# A nanobody against a BrnT family toxin

A phenylalanine near the target's C terminus sits on a helix, just where the nanobody's framework and CDR3 meet. The target is a BrnT family toxin from unclassified Elusimicrobiota, possibly a single domain of it. Every structure and outcome here is a model's prediction, untested by experiment.

Target: MKTTFHQIAFEWDDHNIHKNWEKHKVKYTESEEVFLNNPVIVDIDKSKILYHEDRKIAYGETDGNRLIFIAFTIRNNKIRVVSSRDMSRKERRFYEDTKKAAGL

Starting nanobody: QVQLVESGGGSVQPGGSLRLSCVVSGYGSNILAMGWFRQVPGKGLEWVSGIRLRSGTTYYADSVKGRFTISQDNAKNTVYLQMNSLKPEDTAMYYCAALMRDPNTNWLHIYWGKGTQVTVSS

Co-folded model of the target and the binder:
């Protein structure tokens, strides 16, 4: 059986793998789905630039069409999820408007 | 690195016109769409208009349809927003944005300009 290599890899440890389920009821598998589904809209988390942290924001959907906001970093070519939660009302509007602008 | 520089903002009376420009540098063929957002003091960011660069397909928020026209000049790496019949409620900081597709991840990355102020008042 040939193994298909994925372009996207995740970094989970004991600290972060269950944190967002405990805090926000977002399973780590739901966070992974966001990055594997289309579209994923990525922006820079300007609120964290001042702390010398190269953090990014992802907006996307789970397989169940749940709208999720993810704060993440990339380390050693892997995605490290920092925070994953439902989008706010303003974030949902931004996400939908941005998809419309892209013809999606 | 992608850079977006807006120009063309200013002050006009109601009913007037302005043309905003956004010059894009530091990009390859990865830009899928460009557009304009605006922010009114005390309110959140509002999408105004977008254009898919390959097809030329244009999109408008309901609040600006029929008054604003988005267009592109690929030879100059420039996107324009022609704003006609301006109203006081169009007063805002206008931001150009670009959506770039990362060919490795297929993600859509957003890049922002610094903004240009549009003021419509008597």
């Amino acid at each position: 059986m040939k193994t298909t290599f994925h372009q996207i890899a995740f970094e989970w440890d004991d600290h972060n793998i269950h944190k967002n389920w405990e805090k926000h009821k977002v399973k780590y598998t739901e966070s992974e789905e966001v990055f594997l589904n289309n579209p994923v809209i990525v922006d820079i988390d300007k609120s964290k630039i001042l702390y010398h942290e190269d953090r990014k924001i992802a907006y996307g959907e789970t397989d169940g069409n749940r709208l999720i906001f993810i704060a993440f970093t990339i380390r050693n070519n892997k995605i490290r999820v920092v925070s994953s939660r439902d989008m706010s009302r303003k974030e949902r509007r931004f996400y939908e408007d941005t998809k419309k602008a892209a013809g999606l | 690195q992608v850079q977006l520089v807006e120009s063309g903002g200013g002050s006009v009376q109601p009913g007037g016109s302005l043309r905003l420009s956004c010059v894009v540098s530091g990009y390859g063929s990865n830009i899928l769409a460009m557009g304009w957002f605006r922010q009114v003091p005390g309110k959140g960011l509002e999408w105004v208009s977008g254009i898919r660069l390959r097809s030329g397909t244009t999109y408008y928020a309901d609040s600006v349809k029929g008054r604003f026209t988005i267009s592109q000049d690929n030879a100059k790496n420039t996107v324009y927003l022609q704003m006609n019949s301006l109203k006081p409620e169009d007063t805002a900081m206008y931001y150009c944005a670009a959506l770039m597709r990362d060919p490795n991840t297929n993600w859509l990355h957003i890049y922002w300009g610094k903004g240009t102020q549009v003021t419509v008042s008597s």

Numbering is sequential along each chain, with no antibody scheme. That phenylalanine is target F94, and binder F37, I110 and W112 gather around it. Binder W47, R52 and L99 meet the target's D97 to G103 stretch. In CDR3, L108 and I110 pair their backbones with the target strand at V40 and V42, while W107 sits in a hydrophobic pocket of target I8, F35, V40, V42, F72 and I79.

Each mutant carries several binder swaps and is compared with the incumbent, the best design up to that point.

## CDR3 and the surrounding loops

With the starting design as the baseline, L99->P + L108->S is predicted to lower affinity sharply. The model cannot place this mutant with confidence. L99 in CDR3 normally rests on target T98 and A102, and L108 on target I41. Proline may distort the loop, while serine gives up hydrophobic surface.

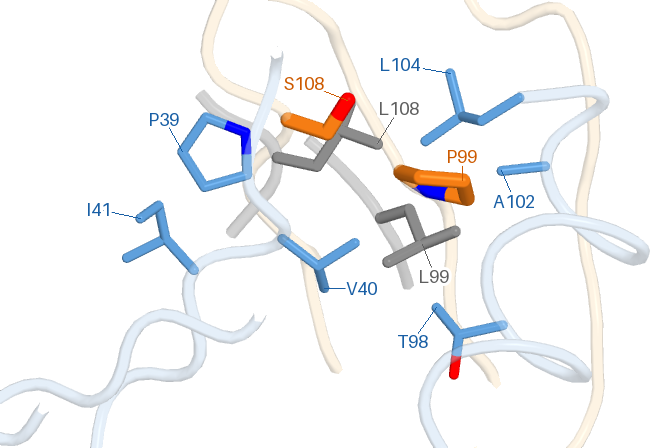
L108->S and L99->P near target I41, T98 and A102, with old side chains gray, new ones orange and target residues blue. In every panel, a dashed line is a polar contact in that particular model; only those that persist from model to model count as bonds in the text.

For W107->R + L108->I, the model expects binding to fall steeply. Again no reliable pose emerges. W107 both fills the pocket and hydrogen-bonds to the backbone of target F35. Burying arginine's charge there is probably costlier than the conservative change at 108, though the two are not separated.

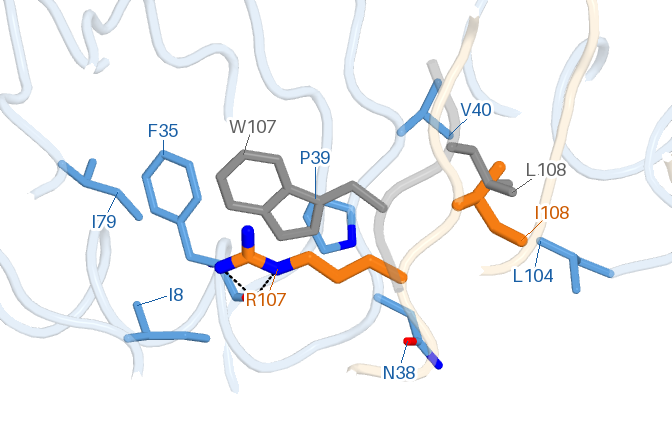
W107->R and L108->I near target I8, F35, V40 and I79.

Modeling suggests that, upon G28->T + M100->V, the binder gains affinity. Neither position, in CDR1 and CDR3 respectively, touches the target consistently before or after, so the contacts offer no explanation. Beta-branched residues might steady the loops. Both swaps enter the incumbent.

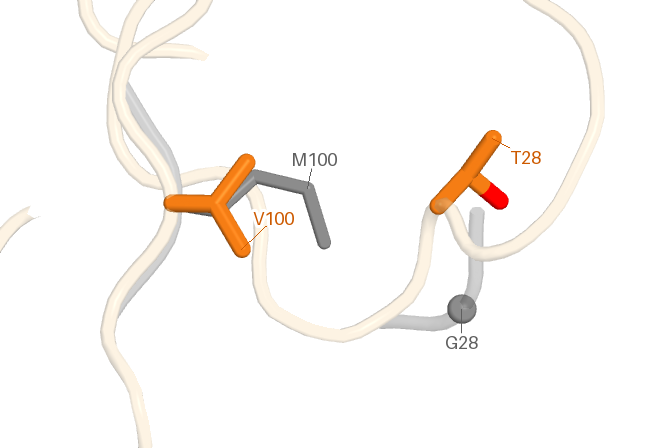
G28->T and M100->V, with the old binder laid onto the new pose and no target residue close enough to draw.

Relative to the incumbent, L99->G + N104->G seems to disfavor complex formation in the model. G99 loses leucine's hold on target T98 and A102, while CDR3 position 104 only grazes the target's N terminus either way. The binder moves, and W107 trades target V40 and V42 for P39 and I41. Lost packing and a looser loop could both contribute.

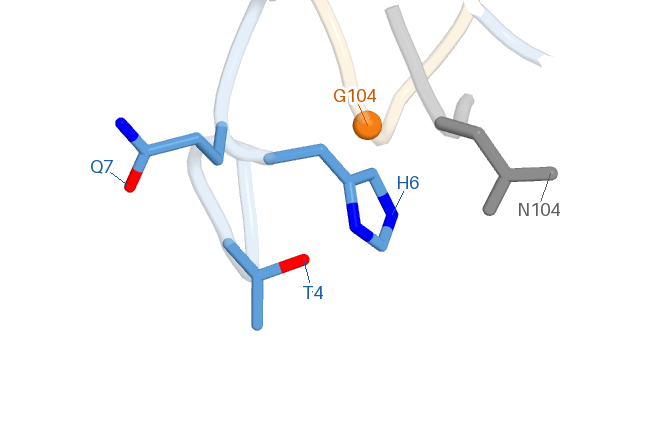
N104->G beside target T4, H6 and Q7.

## The helix face and the strand pairing

Against the incumbent, R52->V + N106->R + I110->L lowers predicted affinity greatly. In CDR2, V52 touches target A101 in place of arginine's A102 and G103. R106, like the asparagine, merely brushes target N38. L110 still meets target F94, but its backbone pairs with I41 and D43 instead of V42. The strand has slipped out of its original register, and W107 again moves onto target P39 and I41.

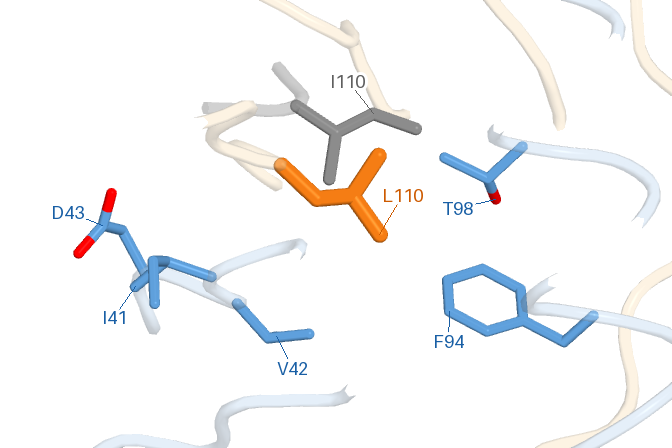
I110->L among target I41, V42, D43 and F94.

For R52->L + R101->Y + L108->S, binding is expected to drop a long way. L52 meets target A101 and A102 but not G103. In CDR3, Y101 just reaches target N38, where arginine had no lasting contact. S108 loses the side-chain packing on target I41 and pairs with P39 and I41 instead of V40 and V42. The same slip thus appears with I110 intact.

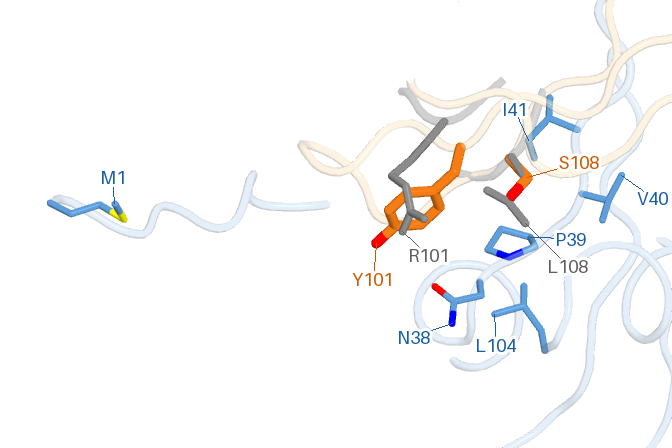
L108->S and R101->Y near target N38, P39, V40 and I41.

Modeling suggests that R52->Q + W107->S costs the binder much of its affinity. No dependable pose remains to inspect. Serine is far too small to replace the indole among target F35, V40, V42, F72 and I79. An emptied pocket is the likeliest cause, although the arginine that meets target A102 and G103 is gone too.

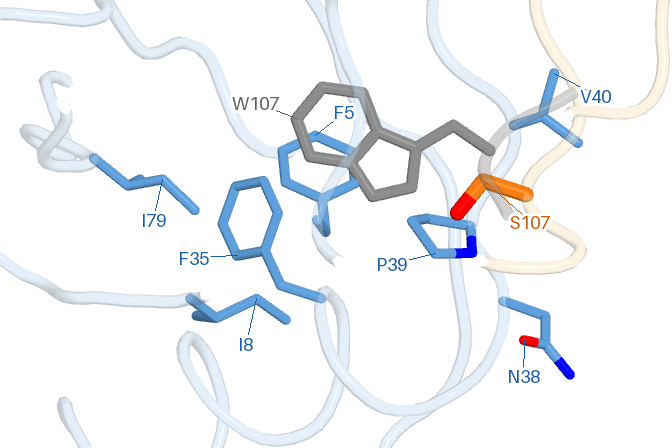
W107->S near target I8, F35, V40 and I79.

Compared with the incumbent, A33->G + L99->Y + N106->G appears to disfavor the modeled complex strongly. Position 33 in CDR1 and position 106 make only glancing contacts before and after. Y99 keeps target T98 but exchanges A102 for A101, and in the shifted pose R52 also loses A102. The ring may be too bulky against this helix, or the glycines may loosen the loops.

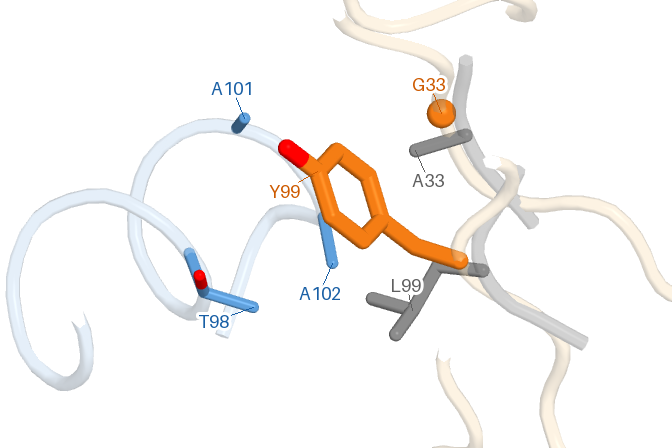
L99->Y and A33->G facing target T98, A101 and A102.

With the incumbent as the baseline, R101->I + L108->F + I110->V is predicted to weaken binding severely. Position 101 stays clear of the target. F108 packs against target V40 and L104, but pairs with P39 and I41 in the slipped register. V110 pairs with target I41 and loses isoleucine's packing on I41, D43 and F94. Valine may be too short to span strand and helix, though no swap is isolated here.

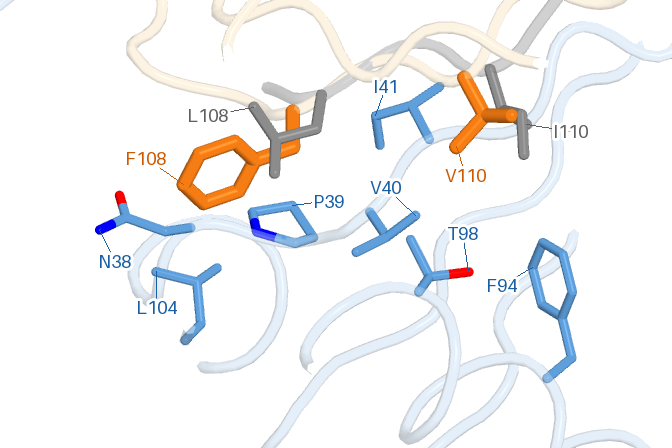
L108->F and I110->V near target P39, V40, I41, F94 and L104.

For T105->Y + W107->L, the model expects binding to fall. Y105 adds CDR3 contacts with target F5 and I8, where threonine had no stable ones. L107 reaches only target F5 and V40, giving up F35, V42, F72, I79 and the hydrogen bond. New packing at the rim apparently cannot make up for an underfilled pocket.

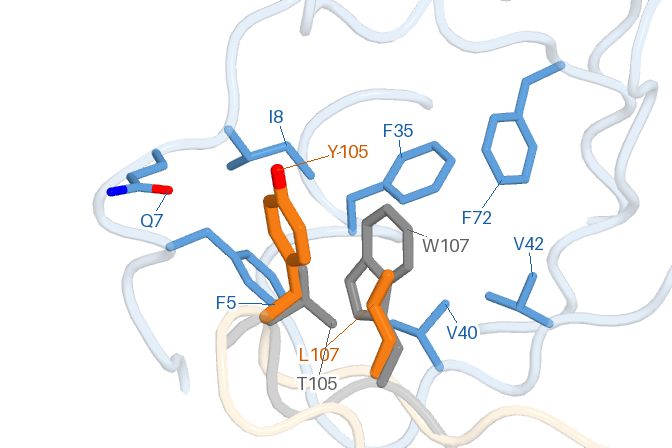
W107->L and T105->Y near target F5, I8, F35, V40 and F72.

Modeling indicates a large loss of affinity upon R52->D + L99->I + N106->G. D52 only skims target A101 to G103, while I99 keeps leucine's partners and G106 stays marginal at target N38. The strand register slips again. A helix's C-terminal end exposes backbone carbonyls, which plausibly suit arginine better than a short acid.

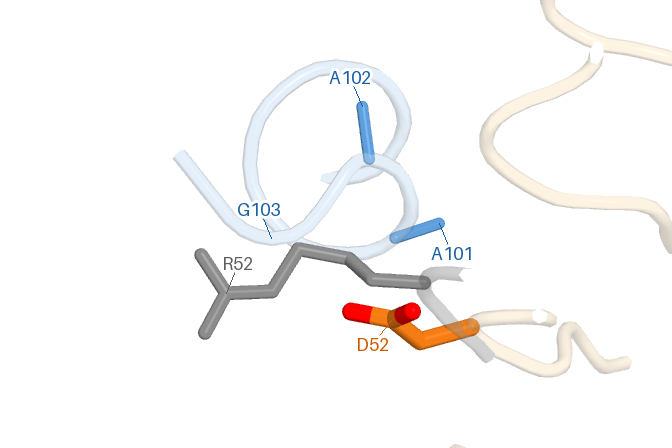
R52->D beside target A101, A102 and G103.

Relative to the incumbent, L99->I + T105->E is predicted to disfavor complex formation. Yet I99 keeps target T98 and A102 and adds A101, while E105 newly packs on target T4 and F5 and hydrogen-bonds to the F5 backbone. These contacts do not explain the loss, and a longer contact list is no guarantee of a better design.

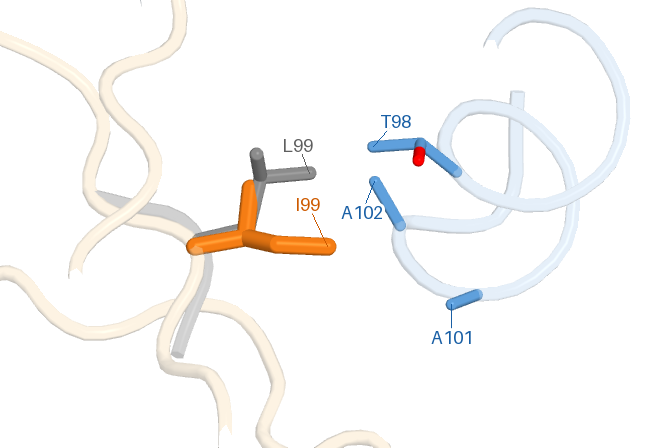
L99->I facing target T98, A101 and A102.

## CDR2 and the helix end

Measured against the incumbent in the model, L53->V + Y59->E + N104->E raises predicted affinity. In CDR2, position 53 stays off the target, while E59 turns tyrosine's packing on target K100 into a salt bridge. E104 loses asparagine's faint touch on target T4, and R52 gains a hydrogen bond to the K100 backbone. Charge pairing is an attractive explanation, but the swaps are not tested apart. All three are carried forward.

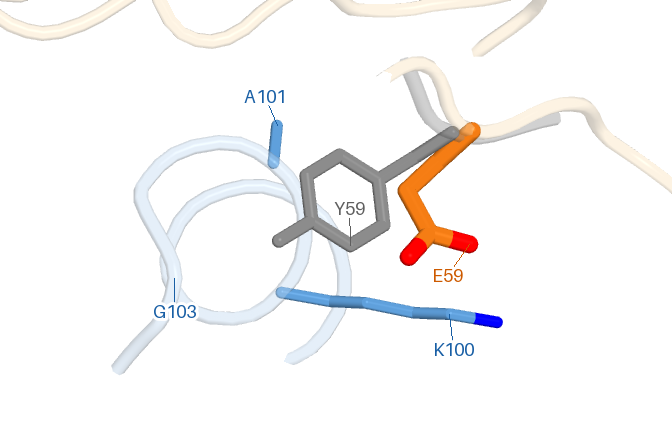
Y59->E near target K100, A101 and G103.

For R52->Q + I110->L, the model expects a steep fall in binding. Q52 preserves arginine's contacts, including the bond to the target K100 backbone, and adds A101. L110 likewise keeps isoleucine's and adds target I41. However, binder W112 loses target F94. Leucine's different branching may disturb that cluster, or the missing positive charge at 52 may matter.

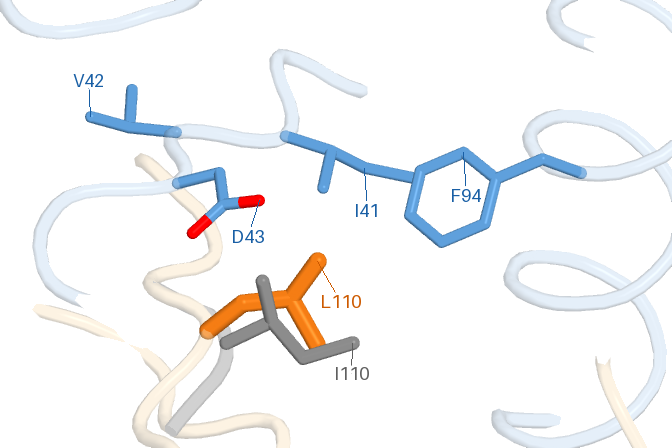
I110->L beside target I41, V42, D43 and F94.

Modeling suggests that, upon R52->N + H109->N, the binder loses affinity. N52 hydrogen-bonds to the backbone of target A101 and A102 rather than K100, and gives up arginine's packing on A102 and G103. In the CDR3 strand, N109 loses histidine's contact with target V42. Both smaller side chains cover less of the target, which may account for the result.

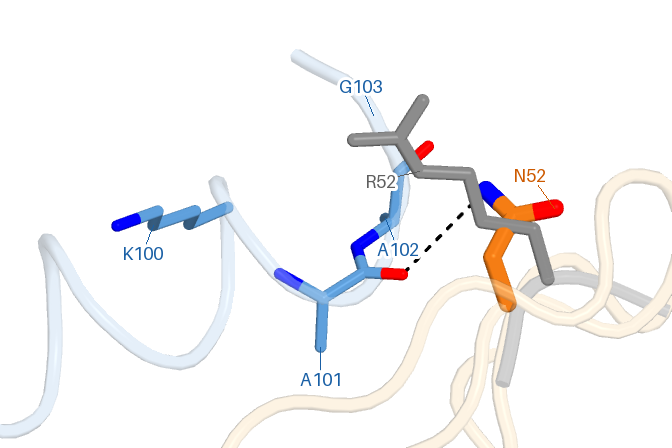
R52->N beside target K100, A101, A102 and G103.

## The strand edge and the target's tail

Relative to the incumbent, G56->S + L108->F seems to favor the modeled complex. Position 56 in CDR2 remains away from the target. F108 keeps the backbone pairing with target V40 and V42 and the packing on P39, while exchanging I41 for the terminal L104. Binder L32 now meets L104 too, so the ring may help gather the target's tail. Unlike in the earlier F108 mutant, I110 and the register are intact. Both swaps join the incumbent.

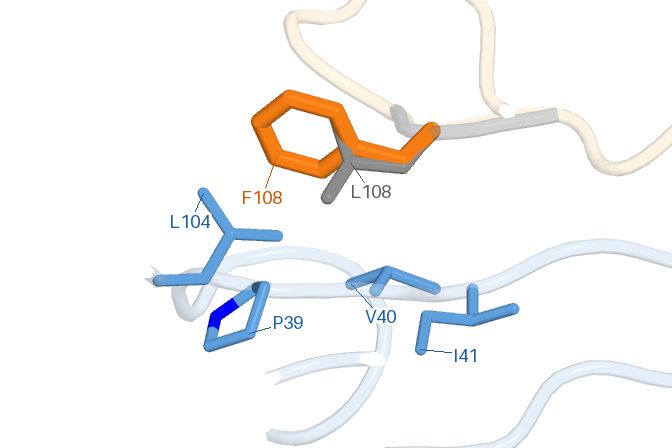
L108->F among target P39, V40, I41 and L104.

With that incumbent as the baseline, E104->L + I110->Y lowers predicted affinity. Binder position 104 barely reaches the target in either form. Y110 retains isoleucine's contacts, adds packing on target I41 and T98, and hydrogen-bonds to T98. The loss is not evident from these contacts, though crowding or an exposed leucine could be responsible.

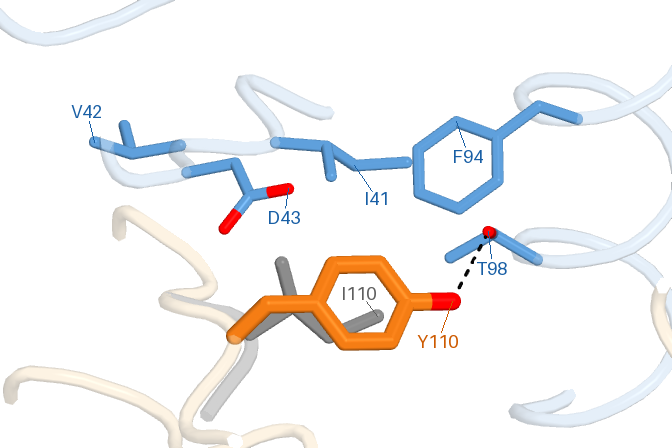
I110->Y near target I41, V42, D43, F94 and T98.

For F108->L + H109->D, binding is expected to fall sharply. L108 slips into pairing with target P39 and I41, and both it and binder L32 lose target L104. D109 leaves target V42 and only grazes I41. Leucine holds the original register in earlier incumbents, so suspicion falls on aspartate, a poor strand former placed against a hydrophobic surface.

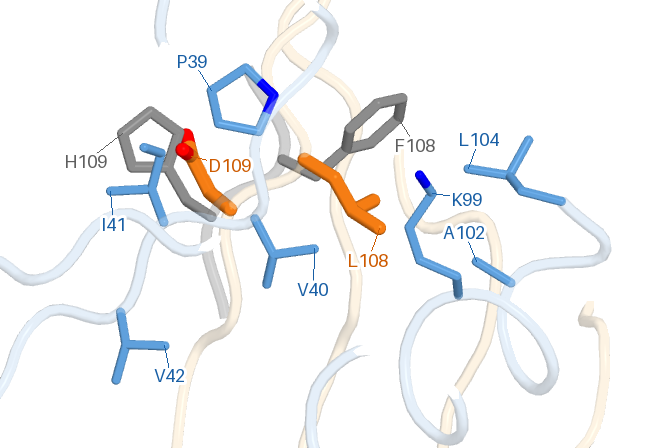
F108->L and H109->D near target P39, V40, I41, V42 and L104.

Modeling suggests that the binder loses a great deal of affinity upon R52->N + E59->Y. N52 keeps only the bond to the target A101 backbone, losing K100, A102 and G103. Y59 packs on target K100 and A101 and bonds to the K100 backbone, but lacks glutamate's charge. The pose shifts and W107 leaves target V40, suggesting that CDR2 helps position CDR3.

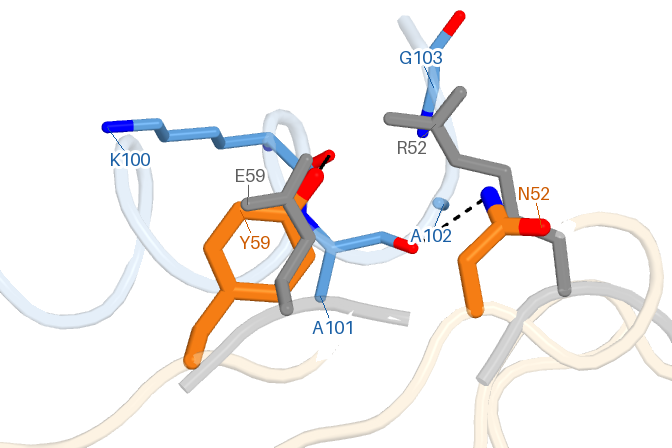
R52->N and E59->Y near target K100, A101, A102 and G103.

## The whole interface

The best design overall carries G28->T + L53->V + G56->S + Y59->E + M100->V + N104->E + L108->F. It is predicted to bind far better than the starting nanobody, with a confidently modeled interface.

Final nanobody: QVQLVESGGGSVQPGGSLRLSCVVSGYTSNILAMGWFRQVPGKGLEWVSGIRVRSSTTEYADSVKGRFTISQDNAKNTVYLQMNSLKPEDTAMYYCAALVRDPETNWFHIYWGKGTQVTVSS

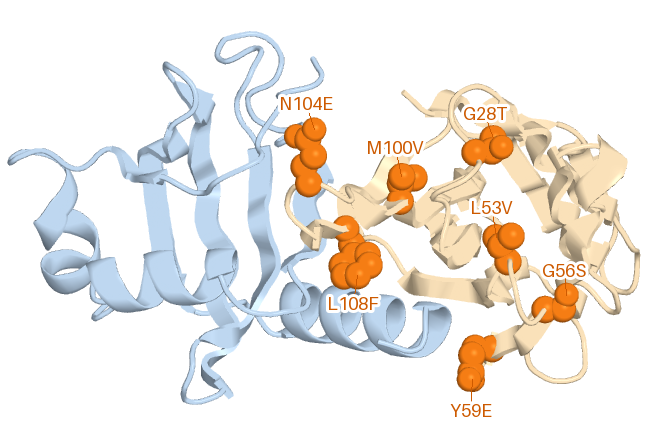
The final complex, with the target pale blue, the binder pale orange and side chains that differ from the start as orange spheres.

The predictions favor tryptophan at binder 107, filling the pocket of target F35, V40, V42, F72 and I79 and bonding to the F35 backbone. They also favor CDR3 pairing with target V40 and V42. Along that strand, the preferred set is phenylalanine at 108 against target P39 and L104, histidine at 109 against V42, and isoleucine at 110, which joins binder F37 and W112 around target F94.

On the helix, the model prefers leucine at binder 99 against target T98, and long, positive arginine at 52 against the helix end. Glutamate at 59 suits target K100, although the final pose shows packing there rather than a salt bridge.

The predictions argue against shrinking or charging position 107, placing an acid at 109, and anything that slides the strand pairing toward target P39 and I41. Every mutant replacing R52, L99, W107 or I110 fares worse in the model, even with conservative swaps. Since each also carries other changes, these preferences remain inferences.